# What does this DUF3885 surface ask of a binder?

Target, the DUF3885 domain-containing protein from an unclassified Psychrobacter: MSKNSNWYAFQNFIKTNFPDSNLHPTESFISHTNHLRFELGDGFENGTIKRVDHCVKKAVKIFESVFNDEDEVYILINSFKHDGGGEFYKPTNGYLEAQFSYFDEIIKDENIVITSETDEFYDIQKEISEIMTITTHHIQKIFRVDLASVNYINILRGTANLEMGLSPAISDNIYFINKSKKIVFYMYDDRGCMVYSSDIESIRFLYDNLYEWLVEYHIETFDHLFRRK

Starting design, an 83-residue minibinder: SLRERIDRKNEPAATPQLRSARGLARAAIRKRGDNRELFDQFIAKVRARYGPVIDFDGLPELPPPEGFEELLRRVDEMLDALR

Predicted structure:
Amino acid sequence: MSKNSNWYAFQNFIKTNFPDSNLHPTESFISHTNHLRFELGDGFENGTIKRVDHCVKKAVKIFESVFNDEDEVYILINSFKHDGGGEFYKPTNGYLEAQFSYFDEIIKDENIVITSETDEFYDIQKEISEIMTITTHHIQKIFRVDLASVNYINILRGTANLEMGLSPAISDNIYFINKSKKIVFYMYDDRGCMVYSSDIESIRFLYDNLYEWLVEYHIETFDHLFRRK
Amino acid sequence: SLRERIDRKNEPAATPQLRSARGLARAAIRKRGDNRELFDQFIAKVRARYGPVIDFDGLPELPPPEGFEELLRRVDEMLDALR
Repeated sequence: MSKNSNWYAFQNFIKTNFPDSNLHPTESFISHTNHLRFELGDGFENGTIKRVDHCVKKAVKIFESVFNDEDEVYILINSFKHDGGGEFYKPTNGYLEAQFSYFDEIIKDENIVITSETDEFYDIQKEISEIMTITTHHIQKIFRVDLASVNYINILRGTANLEMGLSPAISDNIYFINKSKKIVFYMYDDRGCMVYSSDIESIRFLYDNLYEWLVEYHIETFDHLFRRK
Repeated sequence: SLRERIDRKNEPAATPQLRSARGLARAAIRKRGDNRELFDQFIAKVRARYGPVIDFDGLPELPPPEGFEELLRRVDEMLDALR
């Protein structure tokens, strides 16, 4: 397996600061005990532009409170593709890549890891040689960005649009990693986003200032994590 | 238990898992959606992989085309329920 120093350094950073995470291509996620989870949809009707506008407005406010243009920022993109199958709602071809001013210069073969799984299903009858196979390609991209060159508002809108059946849509799982502050932002869909931090104090202001936006289901967890001494 | 299923439904990671299960089901339909033996093997694999997140009650007994479509419906229902 070929590894470059940037990928290795990134893995070491994540393992040190977010040790509950898994960077294996097939089951990749970033996570940490120190986190906040925000409700974005707020009961707006599914499938509507109004809901997505609301989600994006909240997500951008949270994102911009923990990311500055001068910060050292990495993006981890996890995606999958099934041969012969498709997603229920289709992503907009080329849209994610278009949000980066210099995408072709940022993304090189060394920043991409592709792993494939093949599921095989057999008709057991002797006289039938037919085999159904489904191959899933797991594609993982990790690269440093100049945040000023990334239209993250459009990325967040694309993420919110997918399950709403709206366009333009993004189906990739996108983690924004602030290496300078040791904070991770992850919007999983129109329902919500996560903010992870290796240091609880670096995101306490979100708990204090955006308490009413915290997902109600997890509020007891957040109260225990962030209760002042 | 019911509490465990509710907790798993509310995990942020459930969205990618549900999308992956949806993609696999659609791929199976496009290739061999009417074959009972292939459907049974597919459901066994998806159940082993996603059983904590997706409800499989009554699903394996459905005719293959209906079984794949019901799986897709349950995945969509779970994605909607998490909103």

Look first at the site. The target offers a mostly stranded face with greasy, often aromatic side chains: F80, F121, Y122, M132, I134 and Y188. Acids are set around them, notably D119, D123, E130 and E163, with the basic residues R37 and R191 toward one side. The starting binder lays helix 2 and helix 3 across this face, while its C-terminal end reaches M164, D190 and R191. Every structure here is a computed model, and every change in binding is a computed prediction that no experiment has confirmed.

Each mutant below is built on the working design, the best one so far, and is compared with it.

## S to K at 20, R to F at 32, D to N at 76

Problem: Positions 20 and 32 are in helix 2, and 76 is in helix 4. Predicted binding after these three mutations: up, down, or flat?

Solution: Up, by a large predicted margin. S20 only rested against the target's F80. K20 keeps that contact and adds a salt bridge with E117 and a hydrogen bond to H138, while its backbone bonds to H82. R32 gives up a salt bridge with E130, and F32 lies against F121, M132 and I134 instead. Position 76 has no steady target contact before or after. A plausible reading is that a greasy ring suits this greasy patch, though the three mutations are not separated. All three enter the working design.

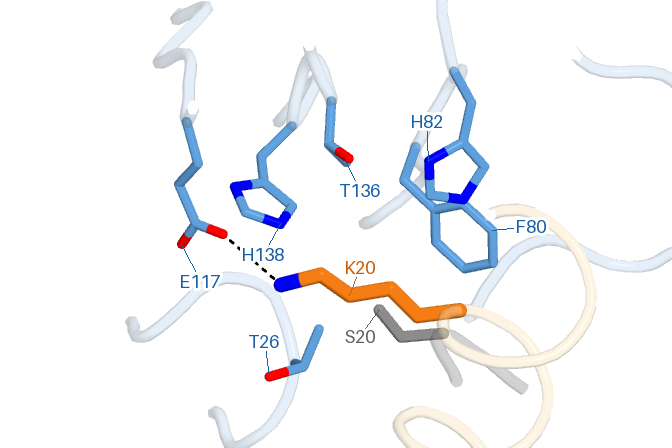
S to K at position 20, with the old side chain in gray, the new one in orange and target residues T26, F80, H82, E117, T136 and H138 in blue. Dashes in these pictures mark polar contacts in a single prediction; some don't hold up in repeat predictions, and the text doesn't count them.

## F to G at 32, K to R at 45, R to K at 49

Problem: One mutation is in helix 2 and two are in helix 3. Does the trio make this a weaker predicted binder of the target?

Solution: Yes, far weaker by prediction, and the model no longer places the binder reliably. In the working design F32 covers F121, M132 and I134, K45 lies on F121 and bonds to the backbone of E120, and R49 pairs with D119. The helix 3 swaps preserve positive charge, whereas glycine removes a whole aromatic side chain. That makes F32 the natural suspect, but only a suspect, since all three changed together. The working design stays as it was.

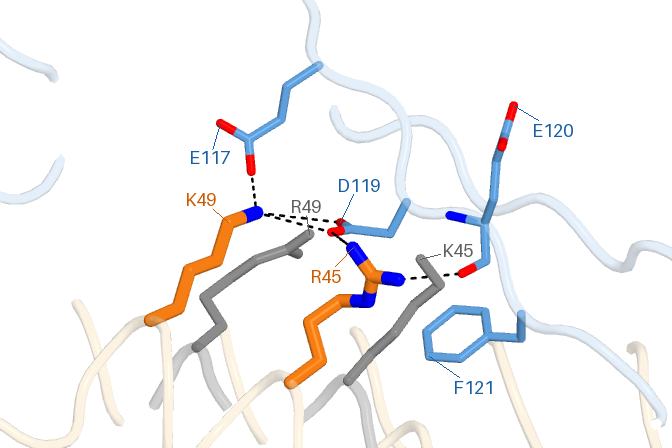
K to R at position 45 and R to K at position 49, with target residues E117, D119, E120 and F121.

## K to R at 9, K to P at 20

Problem: Position 9 is in a loop and 20 is within helix 2. Compare this mutant with the working design: which is predicted to bind more tightly?

Solution: The working design, by a wide margin; the mutant has no dependable predicted placement. K9 had no steady target contact, and arginine keeps its charge. K20 was busy, with F80, H82, E117 and H138 all in reach. Proline cannot replace lysine's charge, and it tends to disrupt a helix, which probably matters here. The pair was tested together, so the inference stops short of proof. Neither mutation is kept.

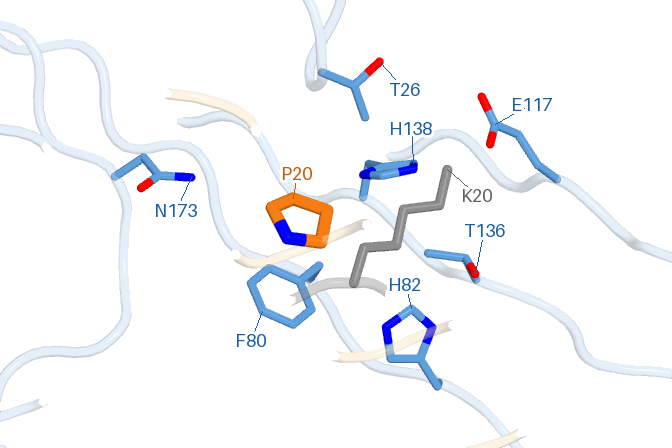
K to P at position 20, with target residues T26, F80, H82, E117, T136, H138 and N173.

## R to E at 22, N to D at 35, K to F at 45

Problem: These sit in helix 2, the loop after it, and helix 3. Do they render the binder less effective, by prediction, at binding the target?

Solution: Yes, much less effective, again with no trustworthy placement. R22 had a salt bridge with the target's E163 and leaned on F88. N35 hydrogen-bonded to D123. K45 touched F121 and bonded to the backbone of E120. Two of the new side chains are acids at positions that had faced target acids, so repulsion is a likely contributor. The test cannot divide the blame among the three, and the working design is unchanged.

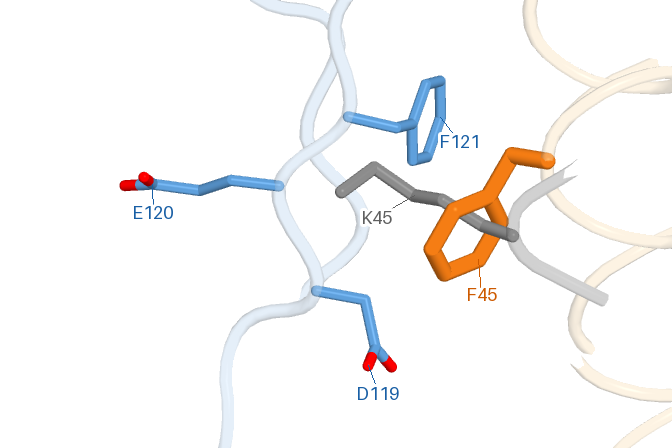
K to F at position 45, with target residues D119, E120 and F121.

## R to E at 19, L to I at 38

Problem: Position 19 is in helix 2 and 38 in helix 3. Should this mutant be prioritized when choosing which binders to make?

Solution: No, deprioritize it; predicted binding falls far. R19 formed a salt bridge with E163 and a hydrogen bond to the backbone of Y188. E19 instead sets a negative charge near the negative E163, which probably hurts. I38 still meets F121 and M132 but loses L38's contacts with Y122 and D123. Elsewhere, R22 leaves F88 and R30 loses its bond to the backbone of G84. The two mutations remain entangled, and neither is carried forward.

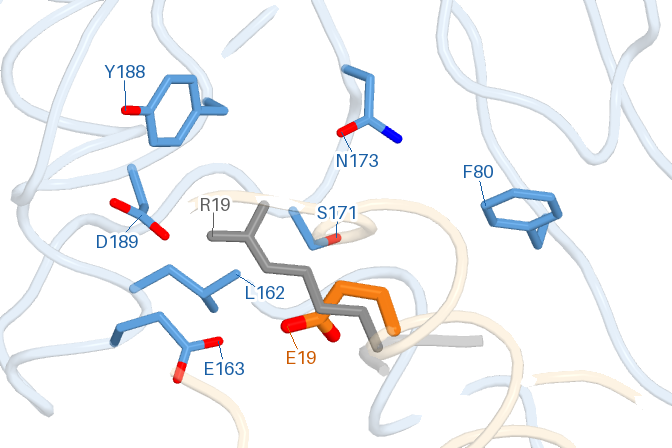
R to E at position 19, with target residues F80, L162, E163, S171, N173, Y188 and D189.

## R to E at 8, R to E at 26

Problem: Both mutations reverse a charge, one in helix 1 and one in helix 2. Is the pair a predicted upgrade?

Solution: Yes, a plain one. R8 only grazed the target's Y217, and E8 rests against it more fully. R26 had more to lose: it lay on G86 and F88 and bonded to the backbone of E87, while E26 has no steady target contact. K45 also loses its bond to the backbone of E120. A13 and L79 gain contacts with E27 and E163, but overall the contacts do not readily explain the gain. Both mutations join the working design.

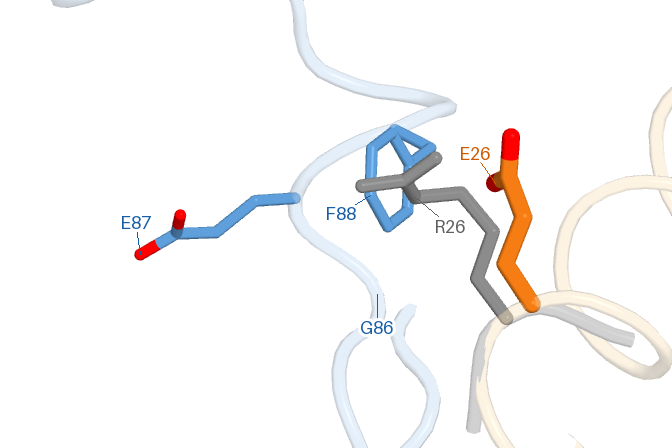
R to E at position 26, with target residues G86, E87 and F88.

## K to T at 9, P to L at 16, R to E at 30

Problem: Position 9 is in a loop, and the other two are in helix 2. Predicted binding: up, down, or flat?

Solution: Flat. K9 merely brushed H218, and T9 has no steady contact. P16 sat against T26, and L16 moves to F80. R30 had no steady partner, and E30 just reaches the glycines at 84 to 86. K20 gains a bond to the backbone of T26, while P12 loses R37 and A13 loses E27 and I30. Small gains and losses may simply offset each other. The working design stays put.

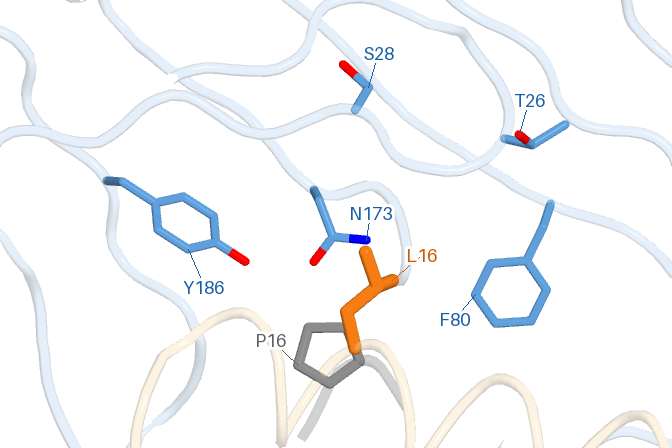
P to L at position 16, with target residues T26, S28, F80, N173 and Y186.

## E to L at 11, R to E at 30, E to M at 37

Problem: Two mutations are in helix 2 and one is in helix 3. Does the mutant become a weaker predicted binder?

Solution: No, a plainly stronger one by prediction. E11 gives up salt bridges with the target's R37 and R191, and L11 settles against Y188 and R191. E30 again has only a light touch, on G84 and G85. E37 had bonded to the backbone of I124 and Q125 despite sitting near the acidic D123; M37 lies on D123 and I124 without the charge. Relief of that repulsion may help, but credit is shared among three mutations. The working design takes them all.

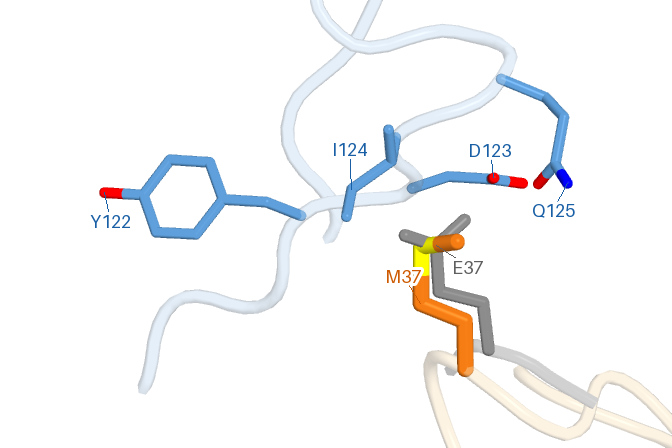
E to M at position 37, with target residues Y122, D123, I124 and Q125.

## K to E at 20, M to A at 37, I to A at 54

Problem: These fall in helix 2, helix 3 and a loop. Compare the mutant with the working design: which is predicted to bind more tightly?

Solution: The working design, by a large margin. E20 keeps its hydrogen bonds to H82 and H138 but loses the salt bridge with E27 and the contact with F80. A37 is too small to do more than skim D123. I54 had no steady target contact, and neither does A54. Further off, R19 loses its salt bridge with E163. The smaller contact at 37 is one possible cause, but the trio leaves the question open. None is kept.

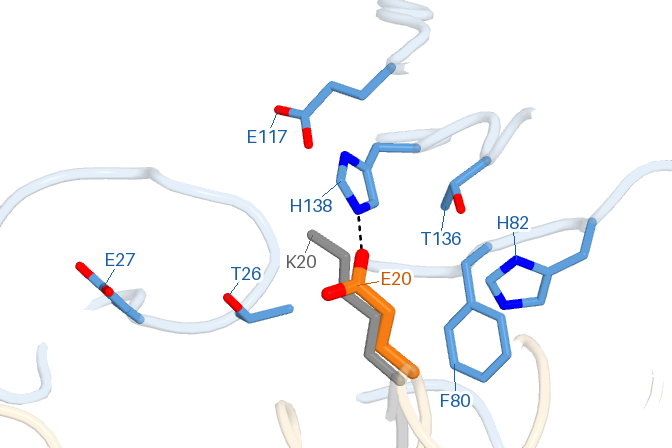
K to E at position 20, with target residues T26, E27, F80, H82, E117, T136 and H138.

## K to E at 9, K to E at 20, M to A at 37

Problem: Two of the last three mutations return, now with a loop mutation at 9. Is the mutant less effective by prediction?

Solution: No; about equally effective. E20 loses the salt bridge with E27 but stays on F80 and keeps its bonds to H82 and H138. A37 still meets I124. E9 gives up only K9's faint contacts with R37 and H218. So the changes at 20 and 37 need not be costly together. That shifts suspicion for the previous drop toward I54A, unless K9E is compensating. The working design does not change.

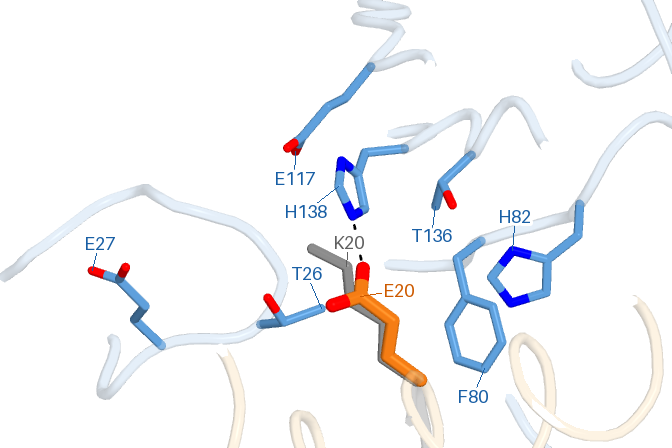
K to E at position 20 beside K to E at position 9, with target residues T26, E27, F80, H82, E117, T136 and H138.

## F to W at 32, L to Q at 72, L to Q at 79

Problem: An aromatic swap in helix 2 joins two mutations in helix 4. Should this mutant be prioritized for making?

Solution: No, deprioritize it; predicted binding falls sharply. W32 touches the same F121, M132 and I134 as F32, so the contacts there show no obvious loss. L79 had rested on E163, with its backbone bonded to R191, and Q79 has no steady target contact. Position 72 meets nothing on the target either way. Exchanging two greasy leucines for polar glutamines may disturb the binder itself, but that is conjecture. The working design remains.

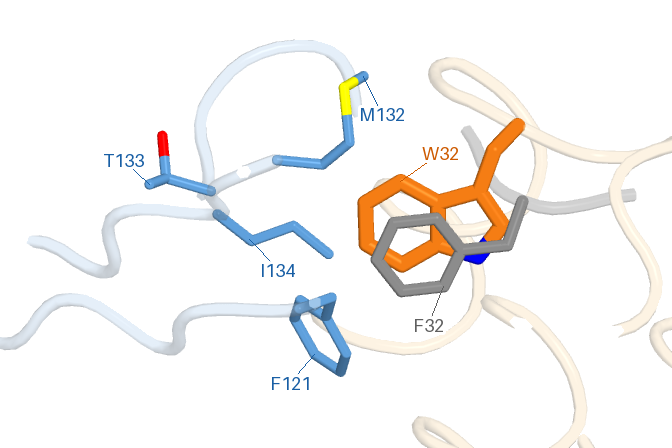
F to W at position 32, with target residues F121, M132, T133 and I134.

## R to L at 22, L to V at 72, R to F at 83

Problem: The mutations are in helix 2, helix 4 and the C-terminal loop. Is this a predicted upgrade?

Solution: No, a large downgrade. R22 and R83 both formed salt bridges with the target's E163. L22 turns to F88 and Y89, while F83 finds no steady contact. R3 picks up a salt bridge with E163, evidently not enough to rescue the prediction. Losing two positive charges near one acid is a reasonable explanation. V72 touches no target residue, though its effect cannot be excluded. Nothing is carried forward.

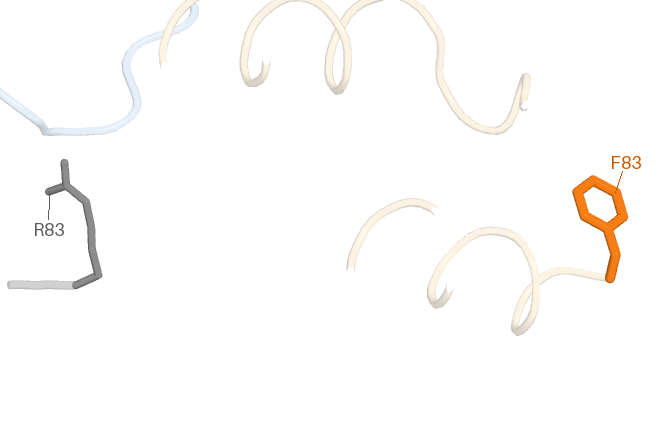
R to F at position 83, with the old binder laid onto the new pose and no target residue close enough to be drawn.

## R to E at 19, R to H at 83

Problem: Glutamate returns to position 19, this time with histidine at the C-terminus. Predicted binding: up, down, or flat?

Solution: Down, plainly. R19 had touched L162, paired with E163 and bonded to the backbone of Y188; E19 only rests on F80. H83 has no steady contact, where R83 had F88 and E163. Lost attraction to E163 is again the likely reason. Glutamate at 19 has now accompanied two declines, each with a different partner, so the case against it grows without being isolated. The working design holds.

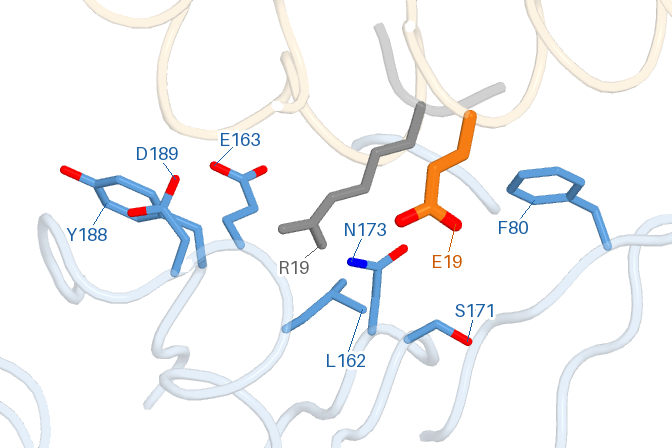
R to E at position 19, with target residues F80, L162, E163, S171, N173, Y188 and D189.

## K to T at 9, T to I at 15

Problem: One mutation is in a loop, the other near the start of helix 2. Does the pair make a weaker predicted binder?

Solution: No, a plainly stronger one by prediction. T15 had only skimmed Y188, D189 and R191, and I15 sits firmly against Y188. T9 keeps a faint touch on R37 but not on H218. There are costs: E8 leaves Y217, and R19 loses its bond to the backbone of Y188. A greasier side chain beside tyrosine may account for the gain, though K9T came along too. Both mutations enter the working design.

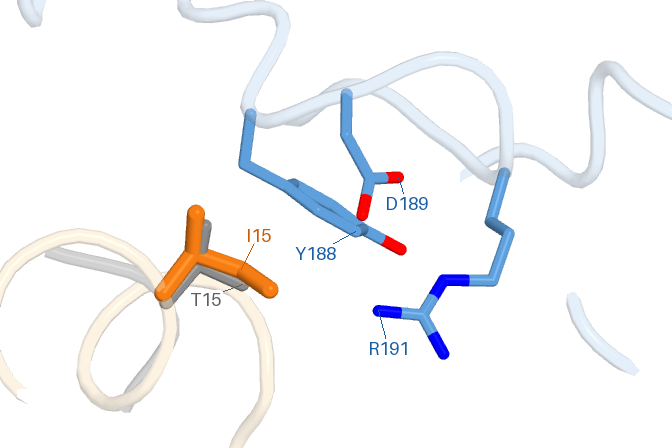
T to I at position 15, with target residues Y188, D189 and R191.

## P to L at 16, K to D at 20, M to E at 37

Problem: Two mutations are in helix 2 and one is in helix 3. Compare the mutant with the working design: which is predicted to bind more tightly?

Solution: The working design, by far. The whole pose shifts. L16 trades N173 for E27 and F80. D20 stays on F80 and bonded to H82 but loses H138 and the backbone of T26. E37 keeps I124 while bringing an acid back beside D123, a plausible source of strain. L11 also loses Y188 and R191. With three mutations and a moved binder, no single cause can be named. The working design is final as it stands.

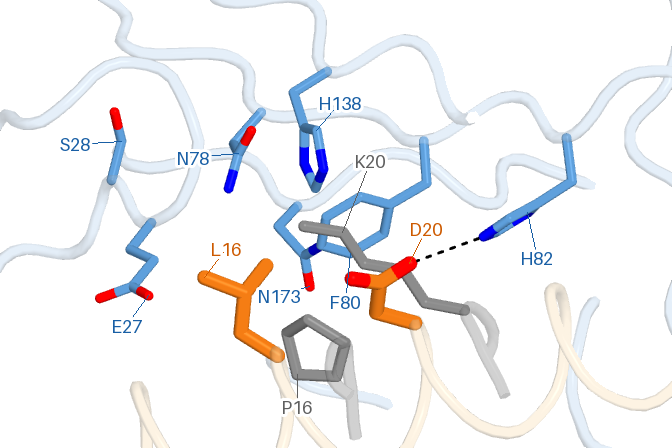
K to D at position 20 and P to L at position 16, with target residues E27, S28, N78, F80, H82, H138 and N173.

## The design that comes out on top

The best design is the mutant that added K9T and T15I to the earlier gains. It is predicted to bind far better than the starting design, and its modelled interface is confident.

Final design: SLRERIDETNLPAAIPQLRKARGLAEAAIEKFGDNRMLFDQFIAKVRARYGPVIDFDGLPELPPPEGFEELLRRVNEMLDALR

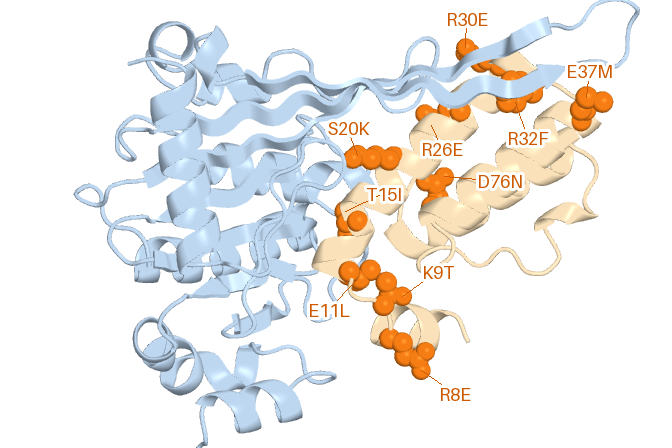
The whole final complex, with the target in pale blue, the binder in pale orange and the side chains that differ from the start as orange spheres.

## What does this target want from a binder?

The predictions favor a greasy center. Position 32 wants an aromatic side chain against F121, M132 and I134; phenylalanine is the safest choice, since glycine and tryptophan each appeared only in losing combinations. L38 and F42 extend the cover over F121. Leucine at 11 and isoleucine at 15 suit Y188, and both arrived in improving mutants.

Around that center, positive charge is favored. Arginine at 19 and 22 answers E163, and K45 and R49 lie near D119. Every replacement tried at these four positions came in a losing mutant, always with company. Lysine at 20 serves well, but glutamate there was neutral in one combination and part of a large loss in another. Proline and aspartate at 20 appeared only in losses.

At 37, a greasy, uncharged side chain such as methionine is favored beside D123 and I124; alanine gave mixed results. Glutamate is tolerated at 26 and 30, so not every arginine is needed.

What should be avoided? Above all, acids facing E163 or D123, and a proline inside helix 2. It also seems prudent to leave I54, L72 and L79 alone: they have little or no contact with the target, yet changes there accompanied large predicted losses.